# Refining an antibody Fv against a LexA repressor DNA-binding domain-containing protein

Target sequence: MKNNNPRPVAQRCEVFQNVFDILLFAGHATKPFTSHDIQECVMDASINTIQNYLADLKERGYIEKDSNRTYVATQFTKDLLNVEGKIKP

Starting Fv: VH: EVQLVESGGGLIQPGGSLRLSCSASEFRISDFRMTWVRQAPGKGLEWVSIIWRNGSTRYADSVKGRFSISRDDSRNTLYLQMNSLRAEDTAVYYCARGPRFPFPIYGDANTTIWGQGTMVTVSS VL: QSALTQPPSASGSPGQSVTISCTGTRSNIGGGTYVSWYQQHPGKAPKLIISEDSDRASGVPARFSGSKSGNRASLTVSGLQTEDEADYYCSSYDSSRRQYVFGTGTKVTVL

In silico complex, binder last:
Amino acid sequence: MKNNNPRPVAQRCEVFQNVFDILLFAGHATKPFTSHDIQECVMDASINTIQNYLADLKERGYIEKDSNRTYVATQFTKDLLNVEGKIKP
Amino acid sequence: EVQLVESGGGLIQPGGSLRLSCSASEFRISDFRMTWVRQAPGKGLEWVSIIWRNGSTRYADSVKGRFSISRDDSRNTLYLQMNSLRAEDTAVYYCARGPRFPFPIYGDANTTIWGQGTMVTVSS
Amino acid sequence: QSALTQPPSASGSPGQSVTISCTGTRSNIGGGTYVSWYQQHPGKAPKLIISEDSDRASGVPARFSGSKSGNRASLTVSGLQTEDEADYYCSSYDSSRRQYVFGTGTKVTVL
Repeated sequence: MKNNNPRPVAQRCEVFQNVFDILLFAGHATKPFTSHDIQECVMDASINTIQNYLADLKERGYIEKDSNRTYVATQFTKDLLNVEGKIKP
Repeated sequence: EVQLVESGGGLIQPGGSLRLSCSASEFRISDFRMTWVRQAPGKGLEWVSIIWRNGSTRYADSVKGRFSISRDDSRNTLYLQMNSLRAEDTAVYYCARGPRFPFPIYGDANTTIWGQGTMVTVSS
Repeated sequence: QSALTQPPSASGSPGQSVTISCTGTRSNIGGGTYVSWYQQHPGKAPKLIISEDSDRASGVPARFSGSKSGNRASLTVSGLQTEDEADYYCSSYDSSRRQYVFGTGTKVTVL
């Protein structure tokens, strides 16, 4: 029997939203953060789910390890999110 | 002014239902973690429920399965649907604005605001 | 439901210091989650005074300070003033239950 269950568009958008929210949190964090900080501050998800998001973000160079359990945003991420566009609200 | 205003409290019999509303002024509730906290007369604070920016929700064990938190971003209003009410649910219910996303906890100095509260009395 | 343990009362004379303990477990205080402190005057809604264990909220006087070590958090009010007479609550996130929890509350009396 063929595998006919690709990830739906709505689920892909939800995953992107969650990953993007972690990225936004990381870029604005003033202290090294943990997977438990994400669970408390960003989303109610299992630690395993959050650790998978963090591993993906680390692999792509958006965050990096600060210590065994802590992460910081890379300078690339901080530059990416620090848009000072002078559009004046 | 930046504020939260609760409404919908009142007197109800055990087993009844109420929906509390919390209207926000001068900020978008979708930018913050939003919570419900209650305080029985003469008692301490009890956390009830929270909704995160991404829409995920959690509940205290005492209300799980009976209460439902939600928000309507177009009306800028937080709700608490309370079903199967019990005498021990009698309390002043506060809505509270938590930290602004994407800040970690309260990195923004103007982060936490509480409403005035609305009284819910469950009595036969 | 679980609560963080606080002494029911504390007192001091004007100008003295009062320290309020907040004792939890490894899953809420000891596990590195953030502790907040709230002040509540009679008939009023609570007000945040300390977040992230030790960071004062905007407009909160420097005489309020918070600390955390192990499973215990502490709020110290130095230079006690009459307006500091209120109820004080700690709060944290419990990682094992994935729920927030308040302390039992402490009534501070200024003598």

The site on this LexA repressor DNA-binding domain-containing protein spans helices and adjoining loops. It offers acidic side chains (D21, D37, E40, D44), a basic K31, polar groups (N18, H36, Q39) and nonpolar surface around L24, F25, V42 and M43. Target residues carry no prefix, while H: and L: mark the antibody's heavy and light chains, each numbered sequentially.

At the start, CDR-H2 reaches N18, D21 and the stretch from E40 to D44, CDR-H3 lies against L24, F25 and H28, and CDR-L3 meets Q39, E40 and D44. Each mutant is built from, and compared with, the best design so far, called the reference. All structures and binding effects are model predictions, and experiments might show something different.

## 1. H:I29L, H:P99V and L:I29V

The binder with H:I29L, H:P99V and L:I29V is predicted to outbind the starting design. These positions, in CDR-H1, CDR-H3 and CDR-L1, make no steady target contact before or after. Elsewhere, H:Y106 now rests against K31, and the L:S95 backbone hydrogen-bonds to Q39. The benefit is probably indirect, through loop shape, and cannot be assigned to one change. This mutant becomes the reference.

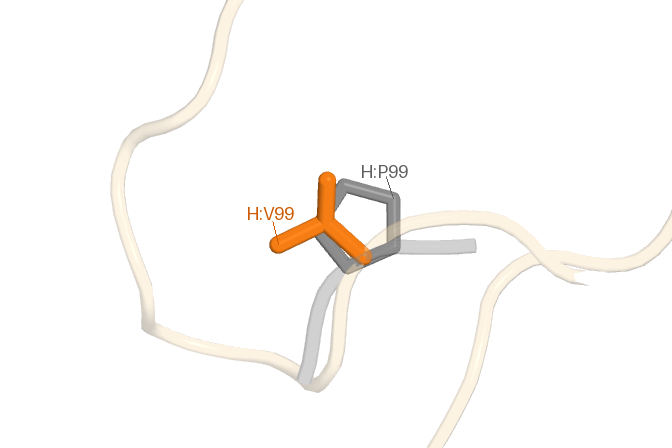
H:P99V is shown with the old side chain gray and the new one orange; target residues, blue in close-ups, are too distant to appear here. Here and below, any dashes link polar atoms that lie close in one sampled model; only those that persist from model to model count as bonds in the text.

## 2. H:F101Y, H:P102F and L:R98K

Note that H:F101Y, H:P102F and L:R98K are expected to weaken the complex greatly. In the reference, H:F101 lies against D21 and L24, H:P102 against L24 and H28, and L:R98 engages both the charge and the backbone of D44. Lysine keeps the charge but lacks arginine's broad hydrogen-bonding group. The mutant cannot be placed reliably on the target, so the cause remains open.

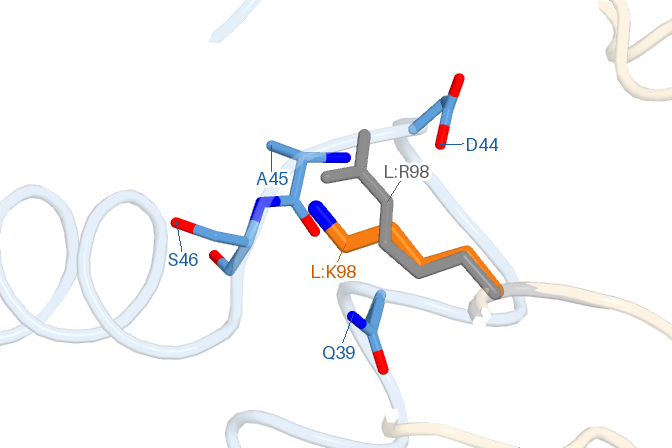
L:R98K is overlaid on the reference pose beside Q39, D44, A45 and S46.

## 3. H:N54L, H:R58Y and L:S95N

Under H:N54L, H:R58Y and L:S95N, predicted binding is severely impaired. Tyrosine cannot reproduce the salt bridge from H:R58 to D44, and asparagine may fit poorly where the small L:S95 hydrogen-bonds to H36 and Q39. H:N54 only grazes the target in this reference. With no dependable structure for the mutant, these explanations are inferences.

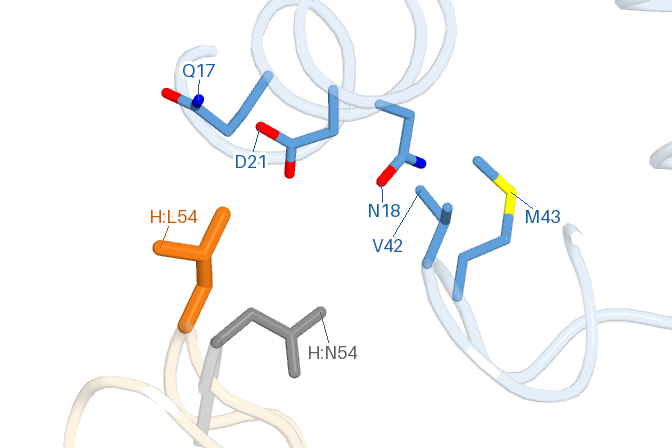
H:N54L appears with Q17, N18, D21, V42 and M43.

## 4. H:R33E, H:F103T and L:R98K

Applied to the reference, H:R33E, H:F103T and L:R98K strongly disfavor modelled binding. H:R33, in CDR-H1, donates a hydrogen bond to the E40 backbone. Glutamate cannot do so, and it brings negative charge toward an acidic surface. The other changes replace the ring lying on H28 and an arginine paired with D44. The new contacts are uncertain.

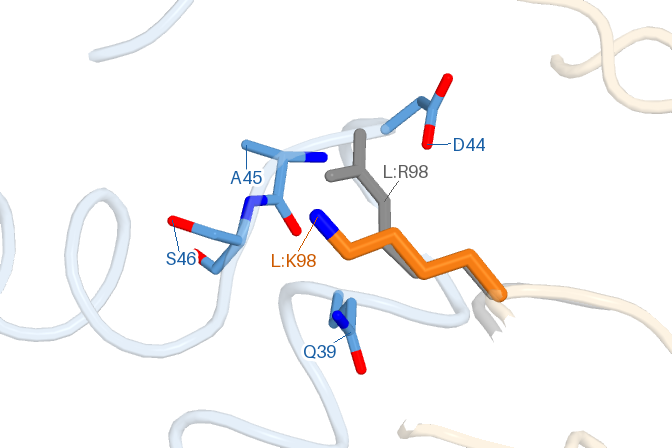
L:R98K is superimposed on the reference pose near Q39, D44 and A45.

## 5. H:R58M, H:D108P and L:G31I

The binder with H:R58M, H:D108P and L:G31I is predicted to underperform the reference by a wide margin. Methionine is long and flexible but has no charge to offer D44. H:D108 has no steady target contact, while L:G31 bonds to H36 through its backbone. Introducing proline or replacing glycine could distort these loops, though no reliable pose is available to check.

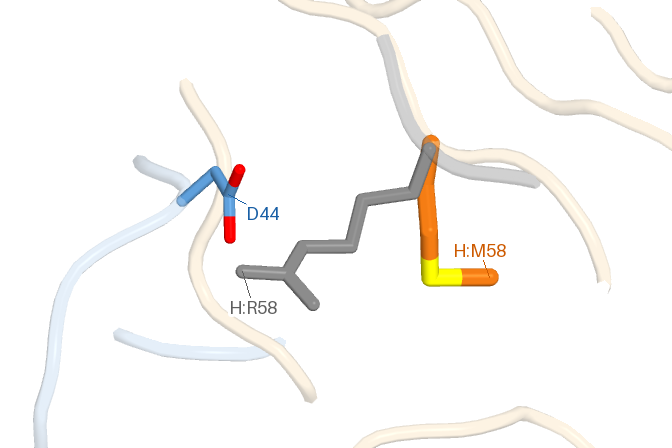
H:R58M is laid onto the reference pose next to D44.

## 6. H:F103N, H:Y106W and H:T112V

Together, H:F103N, H:Y106W and H:T112V are expected to strengthen the complex. None of the new CDR-H3 residues touches the target steadily. The old contacts of H:F103 with H28 and H:Y106 with K31 disappear, as does the packing of H:F101 and H:P102 around L24.

In exchange, H:R100 forms a salt bridge with D37 and lies against E40, and H:N54 hydrogen-bonds to N18. The loop appears to resettle, trading packing for charge pairing. All three changes pass into the new reference.

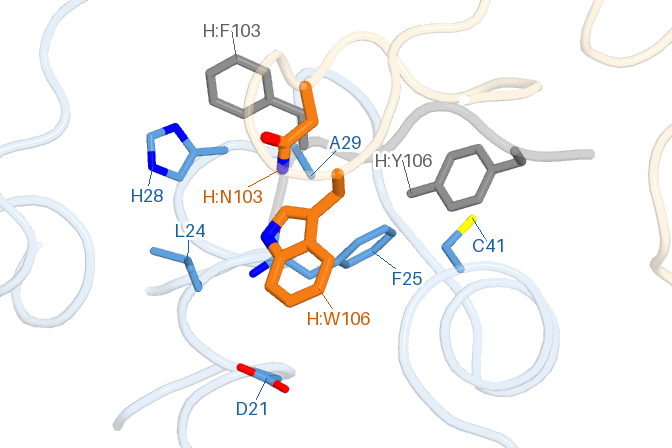
H:Y106W and H:F103N appear near L24, F25, H28 and A29, with the earlier binder laid onto the mutant's pose.

## 7. H:R33M, H:R58N and H:R100L

With H:R33M, H:R58N and H:R100L, computed binding is greatly impaired. In the reference, H:R33 bonds to the E40 backbone, H:R58 pairs with D44, and H:R100 pairs with D37 and E40. The replacements are all neutral, and no convincing binding mode emerges. Lost charge complementarity is the likely reason.

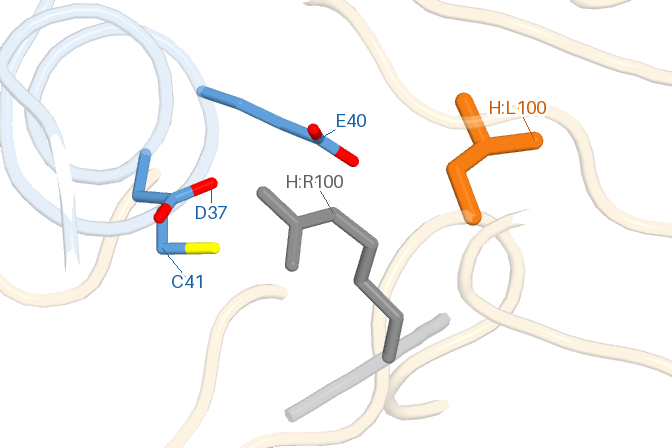
H:R100L is overlaid on the reference pose with D37, E40 and C41.

## 8. H:N103L

Applied alone to the reference, H:N103L favors predicted binding. Asparagine makes no lasting contact here, whereas leucine settles against F25, plausibly because its nonpolar side chain suits the aromatic ring. H:R33 also exchanges its bond to the E40 backbone for a salt bridge with that residue, and the L:S95 backbone bonds to Q39. Here the gain belongs to a single change, which is carried forward into the reference.

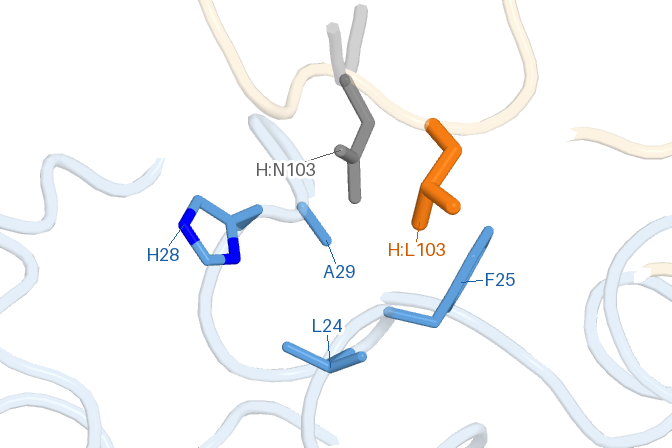
H:N103L is shown among L24, F25, H28 and A29.

## 9. H:N54Q, H:R58K and H:I105T

The binder with H:N54Q, H:R58K and H:I105T is predicted to fall far short of the reference. The longer glutamine bonds to D21 instead of N18, and L:S95 loses its side-chain hydrogen bonds to H36 and Q39. Lysine retains the D44 salt bridge, and H:T105, like the isoleucine before it, only skims the target. The disturbed hydrogen bonds may account for the loss.

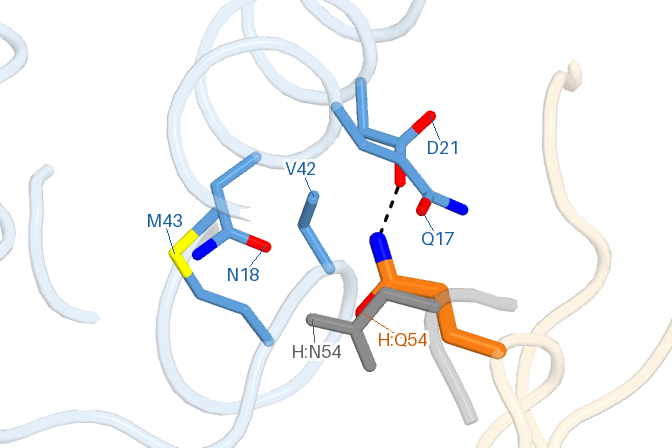
H:N54Q is drawn with Q17, N18, D21, V42 and M43.

## 10. H:N54S, H:S56R and H:L103W

Note that H:N54S, H:S56R and H:L103W are expected to weaken the complex sharply. The shorter serine gives up the bond to N18, which H:R56 takes over. Tryptophan lies on H28 rather than F25, while H:R100 loses its D37 salt bridge and H:W52 its packing against M43. Reaching N18 from another position apparently does not compensate.

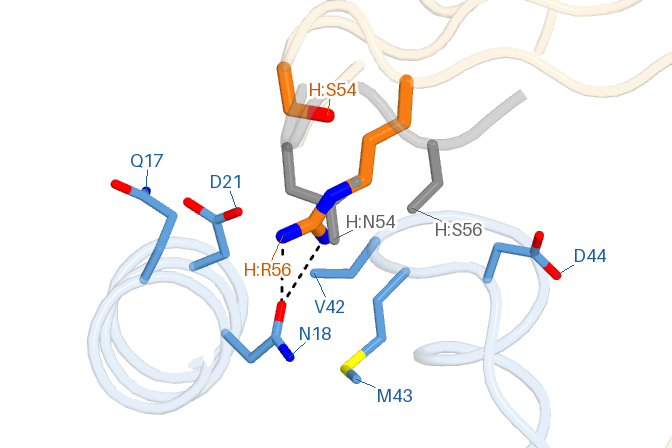
H:S56R and H:N54S appear beside N18, D21, M43 and D44.

## 11. H:P102E, L:G31V and L:E52T

Under H:P102E, L:G31V and L:E52T, modelled binding is impaired. L:E52, in CDR-L2, forms a salt bridge with K31 that neutral threonine cannot keep. The other two positions lose only glancing contacts, but L:S95 releases H36 and Q39. New contacts from L:R98 to Q39 and A45 seem insufficient to offset these losses.

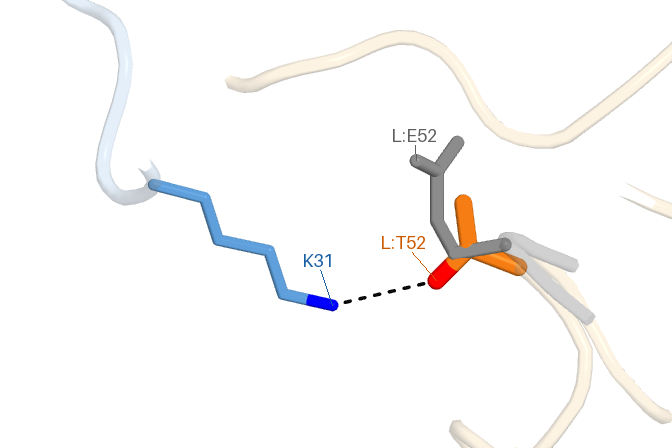
L:E52T is shown with K31.

## 12. H:R58S, H:L103I and L:Y34H

Applied to the reference, H:R58S, H:L103I and L:Y34H heavily disfavor computed binding. Serine has neither the reach nor the charge of H:R58 at D44. Isoleucine branches closer to the backbone than leucine and may meet F25 differently, while L:Y34 only brushes D37 to begin with. The mutant's placement is too uncertain to separate these effects.

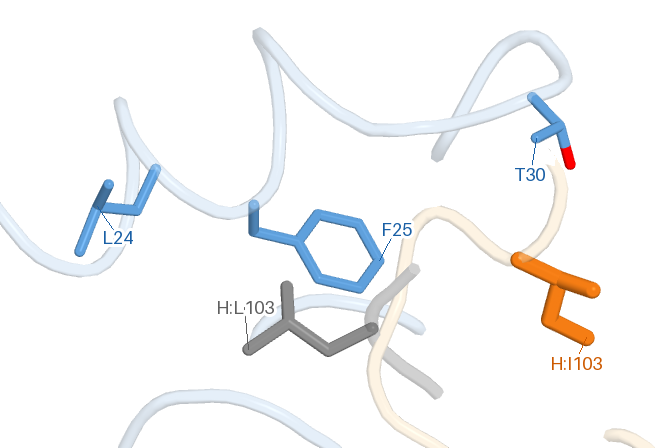
H:L103I is laid onto the reference pose near L24, F25 and T30.

## 13. H:N54T, L:D55P and L:Y100H

The binder with H:N54T, L:D55P and L:Y100H is predicted to underperform the reference greatly. Threonine loses the N18 hydrogen bond, and proline loses a faint contact with K31. L:Y100 both bonds to and lies against E40, which the shorter histidine hardly reaches. H:R33 also loses its E40 salt bridge. Fresh packing of H:F101 against F25 and A29 does not appear to replace these polar contacts.

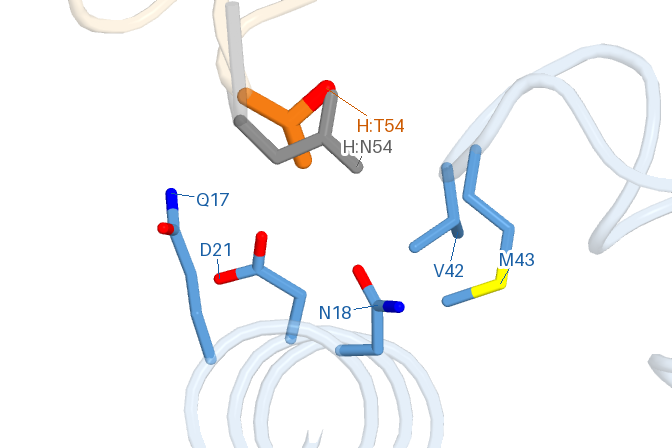
H:N54T appears with Q17, N18, D21, V42 and M43.

## 14. H:R53N, H:N54Y and L:G31D

The changes H:R53N, H:N54Y and L:G31D are expected to leave the complex much weaker. The tyrosine lies against V42 and M43 and bonds to the backbone of M43 and D44, and L:D31 pairs with R69. However, the H:R53 salt bridge to D21 and the H:N54 bond to N18 vanish, along with H:W52 packing against V42. The new contacts are presumably worth less than those they displace.

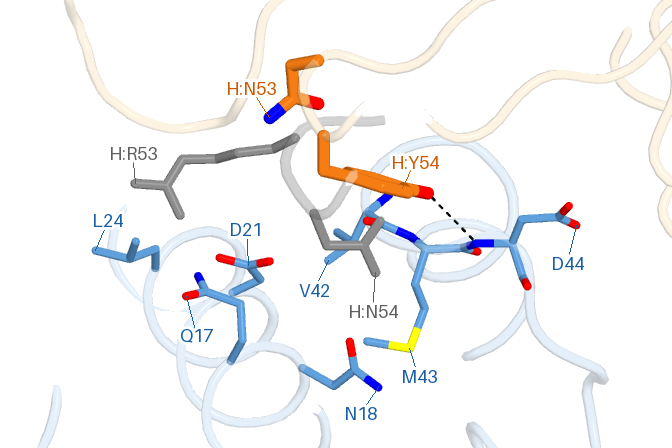
H:N54Y and H:R53N are shown near N18, D21, V42, M43 and D44.

## 15. H:R100Y, H:P104S and L:R98K

With H:R100Y, H:P104S and L:R98K, predicted binding is severely impaired. Tyrosine removes the charge that pairs with D37 and E40, serine replaces a rigid proline resting on H28 and A29, and lysine alters a partner of D44. Any of these could contribute, and the mutant has no trustworthy pose to distinguish them.

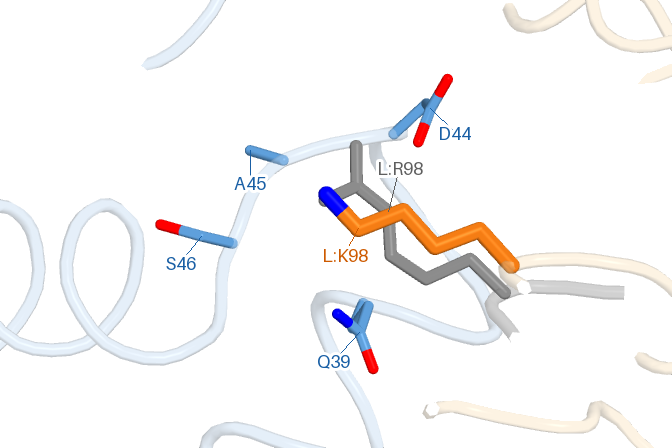
L:R98K is drawn beside Q39, D44, A45 and S46.

## 16. H:W52D, H:L103W and H:I105N

Applied to the reference, H:W52D, H:L103W and H:I105N strongly disfavor modelled binding. H:W52 covers V42, M43 and D44 and bonds to the E40 backbone. Aspartate, small and probably repelled by the nearby acids, makes no steady contact. H:W103 again meets H28 instead of F25, and H:N105 stays off the target. The salt bridges from H:R58 to D44 and H:R100 to D37 also break.

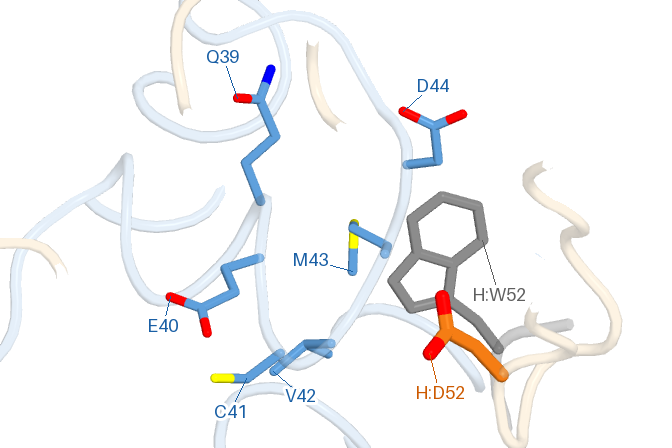
H:W52D is shown with the target stretch from Q39 to D44.

## 17. H:R58H, L:Y34Q and L:R98Y

The binder with H:R58H, L:Y34Q and L:R98Y is predicted to trail far behind the reference. The arginines that pair with D44 give way to largely neutral rings, which probably matters more than the marginal contact of L:Y34 with D37. No reliable structure of the complex is available to confirm this.

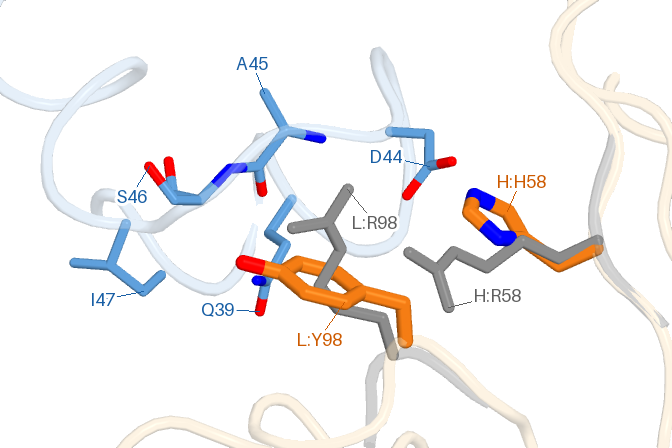
L:R98Y and H:R58H are overlaid on the reference pose near Q39, D44, A45, S46 and I47.

## The resulting design

The best design is mutant 8, which differs from the start by H:I29L, H:P99V, H:F103L, H:Y106W, H:T112V and L:I29V. Its predicted binding is far better than that of the starting Fv, and its interface is modelled with moderate confidence.

Final Fv: VH: EVQLVESGGGLIQPGGSLRLSCSASEFRLSDFRMTWVRQAPGKGLEWVSIIWRNGSTRYADSVKGRFSISRDDSRNTLYLQMNSLRAEDTAVYYCARGVRFPLPIWGDANTVIWGQGTMVTVSS VL: QSALTQPPSASGSPGQSVTISCTGTRSNVGGGTYVSWYQQHPGKAPKLIISEDSDRASGVPARFSGSKSGNRASLTVSGLQTEDEADYYCSSYDSSRRQYVFGTGTKVTVL

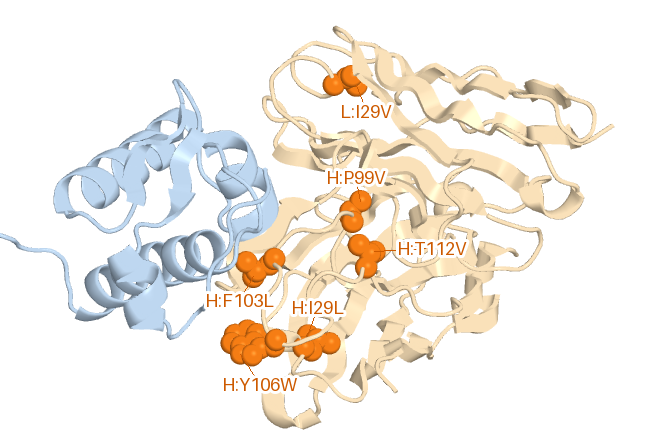
The whole final complex shows the target in pale blue, the binder in pale orange and the side chains that differ from the start as orange spheres.

## What this target wants from a binder

The predictions favor arginines facing the target's acids: H:R53 at D21, H:R33 at E40, H:R100 at D37 and E40, and H:R58 and L:R98 at D44. The basic K31 takes an acidic partner, L:E52.

Around these charges, they favor aromatic side chains, with H:W52 across V42 to D44, L:Y93 on Q39 and E40, and L:Y100 on E40. Compact polar residues supply hydrogen bonds, H:N54 to N18 and L:S95 to H36 and Q39. The nonpolar patch suits H:L103 against F25, with H:P104 beside it on H28 and A29. Changes away from the contact surface may also help by positioning the loops.

The predictions disfavor mutants that neutralize or reverse the paired charges, shrink H:W52 or L:Y100, replace H:N54 or L:G31, or put tryptophan in place of H:L103. Even lysine for arginine appears only in poorer mutants. These cautions come from combined changes and are therefore tentative for any one position; only the preference for H:L103 over asparagine is tested in isolation.